# Editing a minibinder against an Activator of Hsp90 ATPase homologue 1/2-like C-terminal domain-containing protein from Chloroflexota

Target sequence: MSSVAVERSIWIAAPRERVWRAITEADQIMRWWGGDHWEISALEVGGQIKFGDPNDLMIARIAALEPPRRFVIEWPPQEQYHSIAMFTSYVLEEENGGTRLTVTETGFESLPDDIRQQRVEQTARGYAQVLESLKAYLERA

Starting binder sequence: SEEDFKKLRELVKILKEAKKKGIPPETVAKELAKNPEYRKFLEHQAAIFFKQGNFFPKKDRKLLLEFFEEFLKQ

Here is the predicted structure of the unmutated complex.
């Protein structure tokens, strides 16, 4: 099978520092990712990102943090991904007066063979949509 | 987006009503899969669910997961 990771990239007409705040501040994440409950206890390696249904919160962890360039999330077990270990990396690079944001999600090799490619494709579609929302949020005049 | 969440909540309502009538989510998925008009829309909704479904109550997430896992097999 070709790929066991999802990678998507988008260019955003905003300074890297603004993109950084948008992806690391809970009140901003709510505006472009969506959902009505996000909390970040501390912006540091090992910090907790609490999100989801207030009656059944999920807890992700910050696995790496290199402001304003790199942010890595270790996701909690998720039923739609058969509770496999998954990581998402956000990398920000200055490009042409704006920011190139690349998201990479890994862990799909642990999925059952018969659903792995489908989940990779659906996840790629999901990130494409979420990144367009982030771009629209940040490029709003 | 909030519009995408609204559409997923509407799907949950449909699945709950079907379940009250004895029709499980998997059966609804198989029936909708027969109509190609729904394919593109539901593939889009599946992508939203896989990334953003954790914001739904646990019971609703279970209904959606049963539905989408079957739908995407079709």
């Amino acid at each position: 099978m070709s790929s066991v990771a999802v990678e998507r990239s988008i260019w955003i007409a905003a300074p890297r520092e603004r993109v950084w705040r948008a992806i690391t501040e809970a009140d901003q994440i709510m505006r472009w990712w969506g959902g009505d409950h996000w909390e970040i206890s501390a912006l540091e390696v090992g910090g907790q990102i609490k999100f989801g249904d207030p009656n059944d919160l999920m807890i992700a962890r910050i696995a790496a943090l290199e402001p304003p360039r790199r942010f890595v999330i270790e996701w909690p077990p998720q039923e739609q991904y058969h509770s496999i270990a998954m990581f998402t990396s956000y990398v920000l690079e200055e490009e042409n007066g704006g920011t190139r944001l690349t998201v990479t999600e890994t862990g799909f090799e642990s999925l059952p063979d018969d659903i792995r490619q489908q989940r990779v494709e659906q996840t790629a579609r999901g990130y494409a949509q979420v990144l367009e929302s982030l771009k629209a949020y940040l490029e709003r005049a | 987006s909030e519009e995408d969440f609204k559409k997923l909540r509407e799907l949950v309502k449909i699945l709950k009503e079907a379940k009250k009538k004895g029709i499980p989510p998997e059966t609804v998925a198989k029936e909708l899969a027969k109509n190609p008009e729904y394919r593109k829309f539901l593939e889009h909704q599946a992508a939203i669910f896989f990334k953003q479904g954790n914001f739904f109550p646990k019971k609703d997430r279970k209904l959606l997961l049963e539905f989408f896992e079957e739908f995407l097999k079709q």

All structures and binding effects described here are model predictions, not experimental findings.

## 1. F5I, Q52M, N54Q and E69L

F5I, Q52M, N54Q and E69L on the binder leave predicted binding flat against the parent sequence, the best design so far. I5 loses contact with target G35. In helix 3, M52 gives up a hydrogen bond to the backbone of target W33, while Q54 exchanges one to target Q78 for one to the D56 backbone. In helix 4, nonpolar L69 cannot keep the salt bridge to target R119. These losses may be minor or offset, and the edits are not kept.

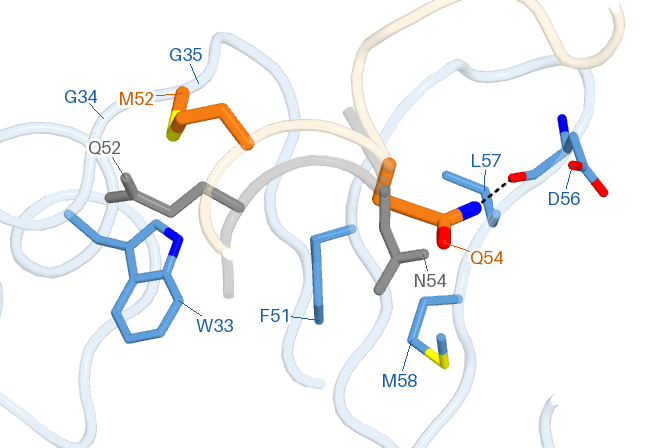
Binder edits N54Q and Q52M near target W33, G34, F51 and D56, with old side chains gray, new ones orange and target residues blue. Each close-up shows one of several predicted models, with close polar atoms joined by dashes; the text counts only contacts that most of the models share.

## 2. G53Q, F55L, L65V and E69D

The change is G53Q, F55L, L65V and E69D, and the binder's predicted hold becomes far looser. L55 lacks the phenyl ring's reach to target W38 and G52, though it gains W33. Q53 adds a side chain against target Q80, V65 loses target E79, and D69 keeps the R119 salt bridge but loses H82. No single edit can be blamed, and all are discarded.

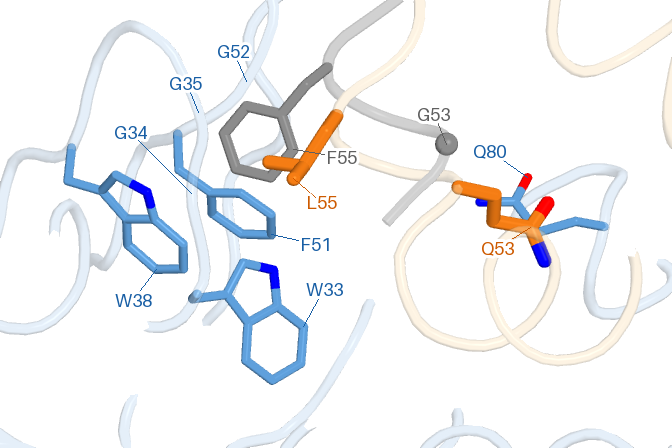
Binder edits F55L and G53Q with target W33, W38, F51 and Q80.

## 3. F49Q, F50Y, K51A and L65H

Introduced into this binder, F49Q, F50Y, K51A and L65H are a large setback for predicted binding. In the parent sequence, F50 rests against target Q80, R119 and Q122, and K51 against target W33, G126 and Y127. Alanine would remove most of the latter contact, but the variant has no reliably modelled placement, so this explanation is tentative. The parent sequence stands.

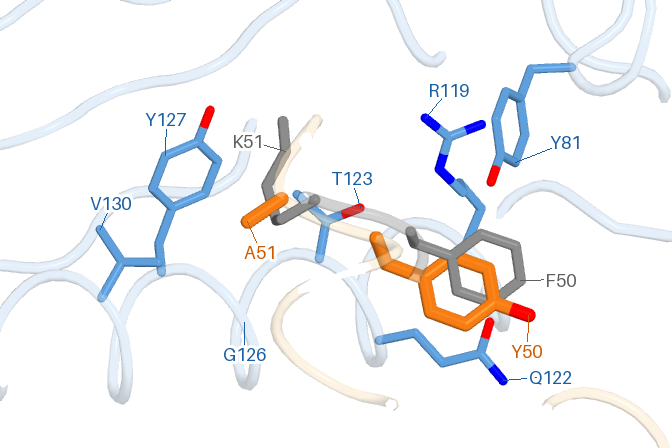
Binder edits F50Y and K51A with target R119, Q122, G126 and Y127.

## 4. I48Y, K51N, P57N and L65K

With I48Y, K51N, P57N and L65K, predicted binding falls below that of the parent sequence. The short, polar N51 hydrogen-bonds to target W33 but loses lysine's links to Y127 and E105, perhaps leaving that site underfilled. Y48 bonds to the target's W33 backbone as binder Q52 ceases to do so. Loop residue N57 meets target D53, and K65 loses target E79. The set is dropped.

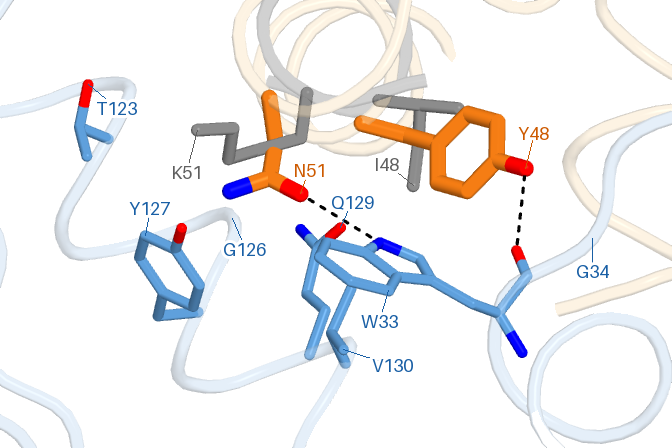
Binder edits K51N and I48Y with target W33, G126, Y127 and Q129.

## 5. E2K, L65N, E69D and K73R

Changing the binder by E2K, L65N, E69D and K73R tightens its predicted hold. K73 only grazes target Q118, whereas R73 forms a salt bridge with target D114, a plausible source of the gain. N65 and D69 retain their predecessors' partners, and K2 makes no lasting contact. Although their contributions cannot be separated, all four edits enter the parent sequence.

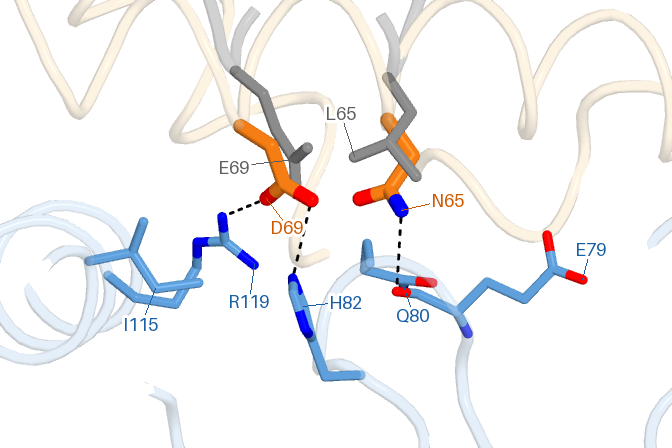
Binder edits L65N and E69D with target E79, Q80, H82 and R119.

## 6. K51V

Introduced alone, K51V is a large improvement for predicted binding. Valine gives up the salt bridge to target E105 and the hydrogen bond to Y127, but keeps contact with W33, G126 and Y127 and adds T123. This partly aromatic site probably suits a compact hydrophobic group better than a lysine, whose charge must shed water to enter. Binder Q52 also gains contact with target V130. The edit is carried forward.

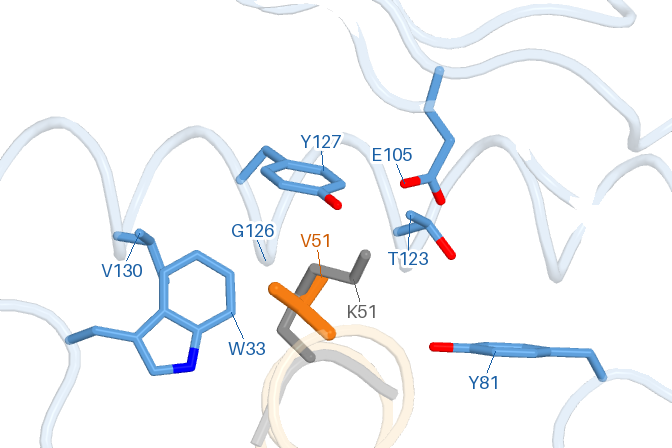
Binder edit K51V with target W33, E105, T123, G126 and Y127.

## 7. F55Y and D69E

F55Y and D69E on the binder bring predicted binding far below that of the parent sequence. F55 lies against target W33, G35, W38, F51 and G52, whereas Y55 retains only G52. The added hydroxyl may be hard to accommodate in this largely nonpolar patch. E69 keeps the salt bridge to target R119 but loses H82. Position 55 is the likelier cause, and neither edit is retained.

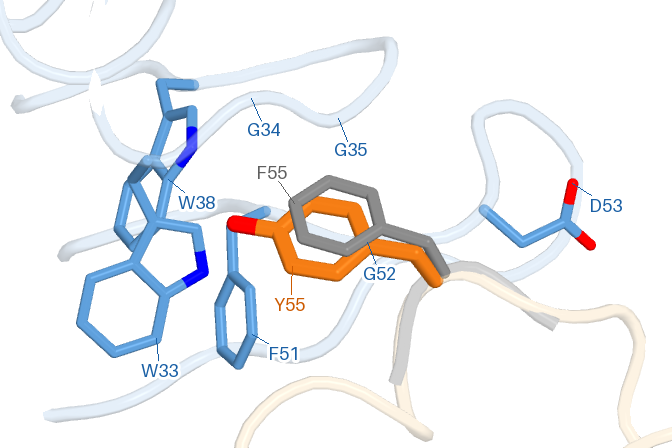
Binder edit F55Y with target W33, W38, F51 and G52.

## 8. N54S and L72A

The change is N54S with L72A, and the predicted hold is looser. S54 remains against target F51 and M58, but hydrogen-bonds to Q78 in place of Q80 and Y81. In helix 4, A72 keeps target Q118 and trades Q122 for I115, offering less nonpolar surface than leucine. Either edit could account for the decline, and both are set aside.

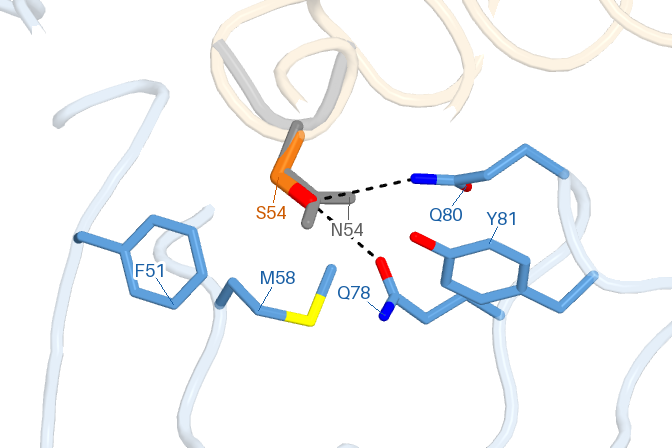
Binder edit N54S with target F51, M58, Q78, Q80 and Y81.

## 9. N54G and F55L

Introduced together, N54G and F55L are an improvement for predicted binding. G54 surrenders the hydrogen bonds to target Q80 and Y81 and only brushes F51, G52 and M58. L55 sits against target W33, G34, G35 and F51, while binder P57 settles onto target D53 and D56. Glycine may let the end of helix 3 seat differently. F55L also appears in the much weaker variant of trial 2, so its value may depend on context. Both edits join the parent sequence.

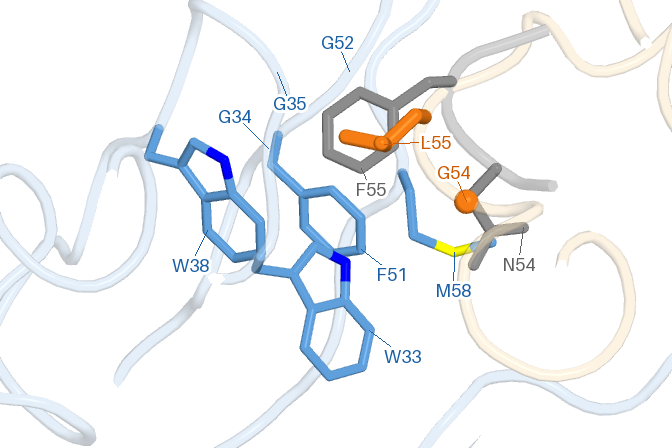
Binder edits F55L and N54G with target W33, G34, G35, F51 and M58.

## 10. K40E, F41R, N65V and F71L

K40E, F41R, N65V and F71L leave predicted binding about level with the parent sequence. Binder positions 40, 41 and 71 have no persistent target contact before or after. V65 replaces a hydrogen bond to target R119 with packing against Q80 and Y81, suggesting that this site accepts either kind of interaction. The edits are not adopted.

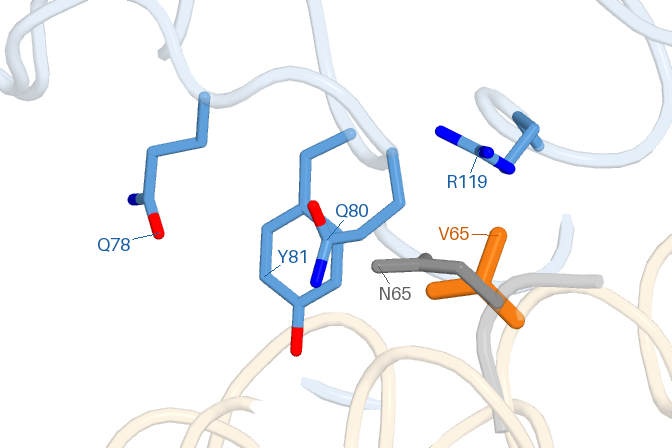
Binder edit N65V with target Q80, Y81 and R119.

## 11. I48F, F50M, G54F and D69Y

After I48F, F50M, G54F and D69Y, the predicted hold is far looser. F54 occupies target W33, G34, W38 and F51, and binder L55 loses W33, G35 and F51, so the new ring appears to displace its neighbour. Y69 forfeits the salt bridge to target R119. M50 adds contacts with target Q80 and Y81, while F48 stays peripheral. The parent sequence is unchanged.

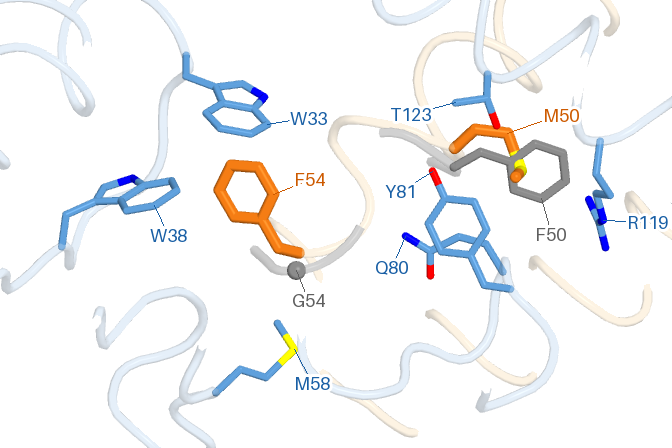
Binder edits F50M and G54F with target W33, W38, Y81 and R119.

## 12. E43A, H44E, Q52R and D69N

In this binder, E43A, H44E, Q52R and D69N are a neutral change for predicted binding. R52 reproduces glutamine's contacts with target W33 and V130, including the backbone hydrogen bond. N69 replaces the salt bridge to target R119 with a hydrogen bond, so a charge here seems dispensable. Positions 43 and 44 contribute little contact in either form. None of the edits is kept.

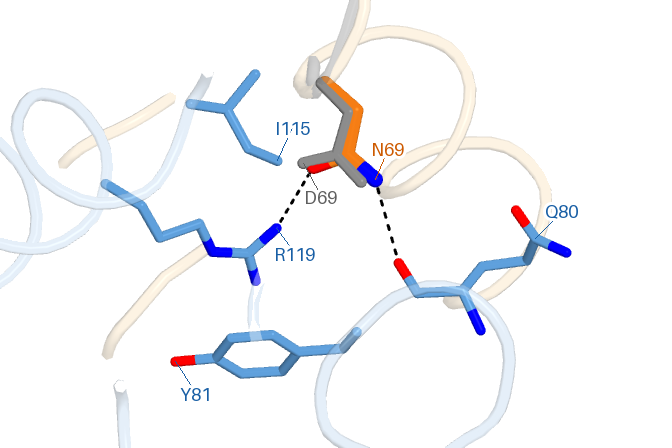
Binder edit D69N with target Q80, Y81, I115 and R119.

## 13. F50Y

F50Y on the binder leaves predicted binding essentially flat. The ring still lies against target R119 and Q122, although it loses T123, and binder N65 and D69 lose hydrogen bonds to target R119 and Y81, respectively. This polar surroundings may explain why a hydroxyl is tolerated. The result hints that other edits drive the decline in trial 3, albeit in a different background. F50 stays.

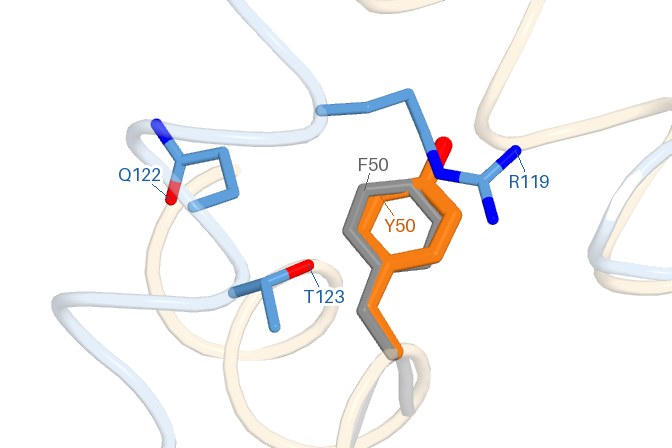
Binder edit F50Y with target R119, Q122 and T123.

## 14. G54K and L72T

The change is G54K with L72T, and the predicted hold loosens. K54 extends against target F51, M58 and W75, bringing a charge into hydrophobic surroundings, and binder R61 loses target M58. The smaller T72 exchanges target R119 for I115. As in trial 8, positions 54 and 72 change together, so their effects remain entangled. Both edits are discarded.

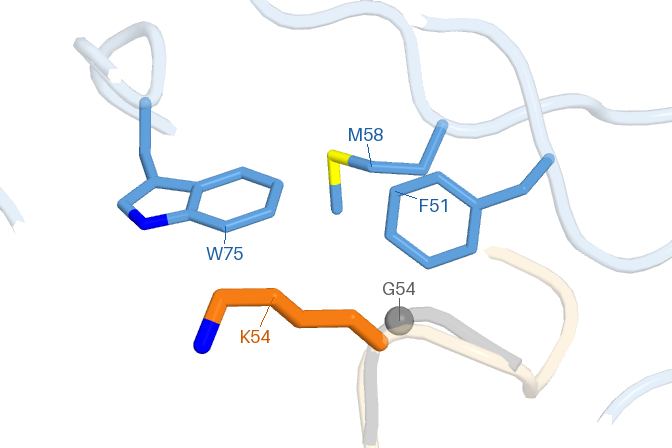
Binder edit G54K with target F51, M58 and W75.

## 15. K59R

Introduced into this binder, K59R is neutral for predicted binding. Both residues are positively charged and make only glancing contact with target D56 from the start of helix 4, which probably explains the indifference. Binder H44 regains a hydrogen bond to target Q129 without evident benefit. K59 is retained.

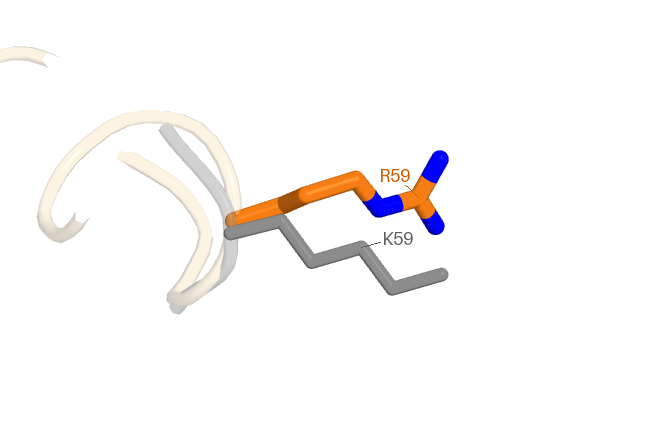
Binder edit K59R, with no target residue close enough to be drawn.

## 16. H44M, A47T, R61Y and N65H

H44M, A47T, R61Y and N65H lower predicted binding relative to the parent sequence. Y61 leaves target M58 for Y81, and H65 also moves onto Y81, losing the hydrogen bond to R119. Binder D69 loses its own bond to target Y81, perhaps through crowding by the two rings. T47 keeps alanine's partners, target Q122 and R125, and M44 has none. The set is not carried forward.

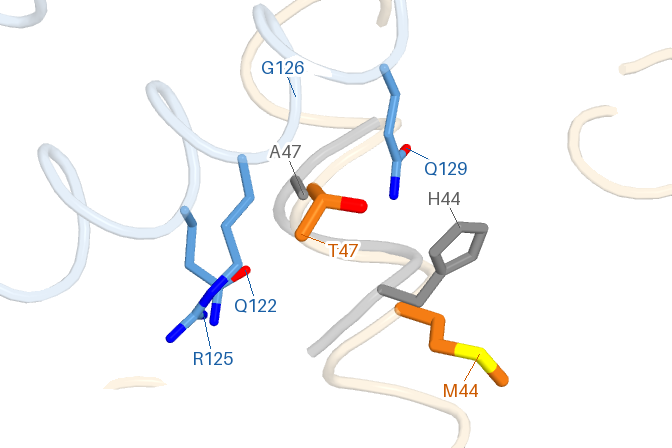
Binder edits A47T and H44M with target Q122, R125 and Q129.

## 17. E43L, F50Q, P57H and R61I

Changing the binder by E43L, F50Q, P57H and R61I loosens its predicted hold. Q50 gains hydrogen bonds to target Y81, R119 and T123, but these may not repay the loss of an aromatic surface. H57 loses proline's contact with target D56, I61 shifts from target M58 to Q80, and L43 remains marginal. The parent sequence stands.

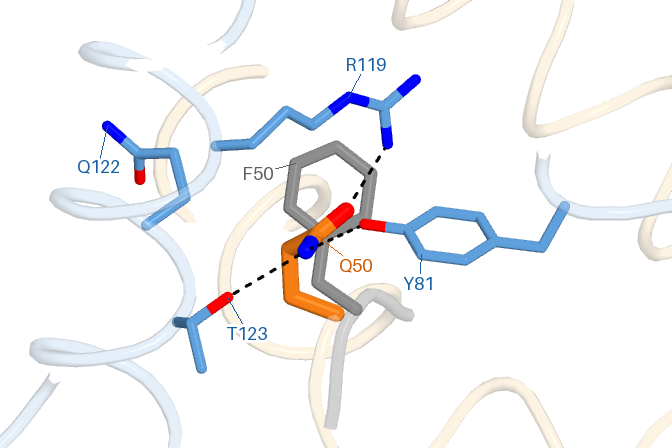
Binder edit F50Q with target Y81, R119, Q122 and T123.

## 18. A47L, I48H, L55Y and N65Y

Together, A47L, I48H, L55Y and N65Y are a large setback for predicted binding. Y55 hydrogen-bonds to target D36 and H37 but leaves W33 and G34. Tyrosine here also loses W33 in trial 7, suggesting a poor fit. L47 extends to target Q129, H48 stays peripheral, and Y65 trades the bond to target R119 for contact with Q80 and Y81. All are dropped.

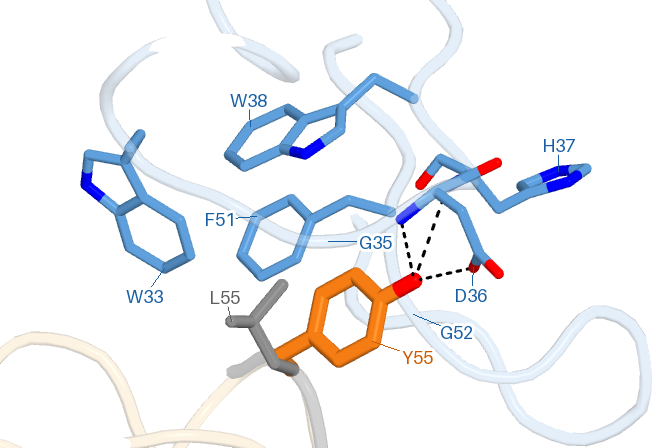
Binder edit L55Y with target W33, G35, D36, H37 and F51.

## 19. I48T, V51A, Q52E and L55P

With I48T, V51A, Q52E and L55P, predicted binding falls far below that of the parent sequence. A51 loses target W33 and T123. E52, lacking a side-chain donor, loses the hydrogen bond to the target's W33 backbone. P55 withdraws from target W33 and F51 and may distort the helix end. A new bond from T48 to target Q129 apparently cannot offset this retreat, and the edits are not kept.

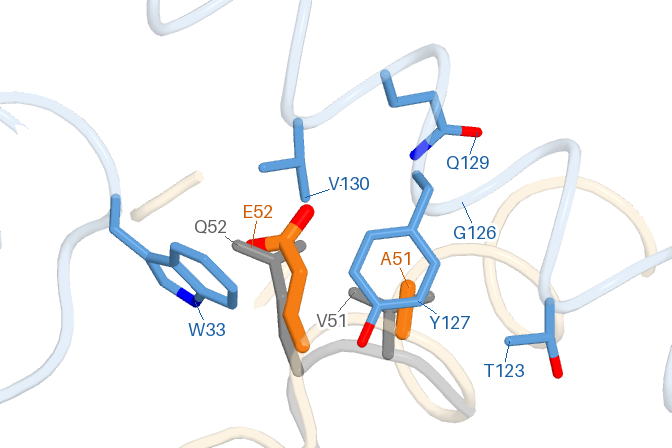
Binder edits V51A and Q52E with target W33, T123, G126, Y127 and V130.

## The resulting design and what the target wants

The best design is that of trial 9, which carries E2K, K51V, N54G, F55L, L65N, E69D and K73R. Its interface is modelled with confidence, and its predicted binding is far better than that of the starting binder.

Final binder sequence: SKEDFKKLRELVKILKEAKKKGIPPETVAKELAKNPEYRKFLEHQAAIFFVQGGLFPKKDRKLLNEFFDEFLRQ

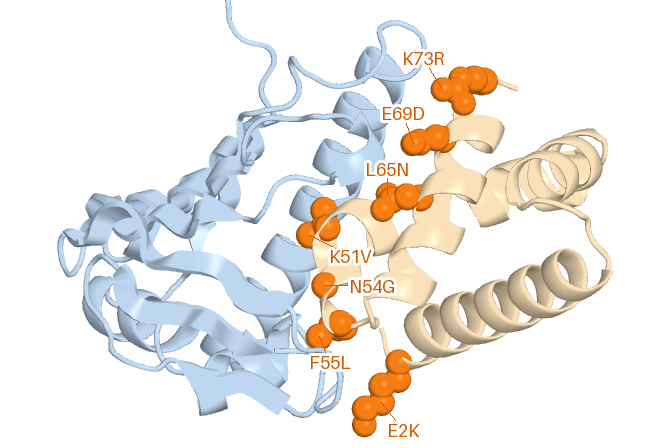
The final complex, with the target pale blue, the binder pale orange and side chains that differ from the start as orange spheres.

The predictions favor a hydrophobic centre on binder helix 3, built around target W33. The clearest preference is for valine at binder position 51, against target W33, T123, G126 and Y127. Position 55 suits a nonpolar residue reaching target W33 and F51, with leucine beside G54 the best combination tried. Position 52 accepts glutamine or arginine as a donor to the target's W33 backbone, and position 50 accepts phenylalanine or tyrosine against target R119 and Q122.

Along helix 4, the favored design places N65 and D69 by target R119, L72 against target Q118 and R119, and R73 opposite target D114. These preferences are less certain because they come from combined edits, and V65 and N69 are each tolerated in such sets.

The predictions argue against lysine, asparagine or alanine at binder position 51, tyrosine or proline at 55, phenylalanine or lysine at 54, and smaller residues at 72, though most of this evidence also involves several edits at once. Added hydrogen bonds do not appear to compensate for lost hydrophobic packing around target W33.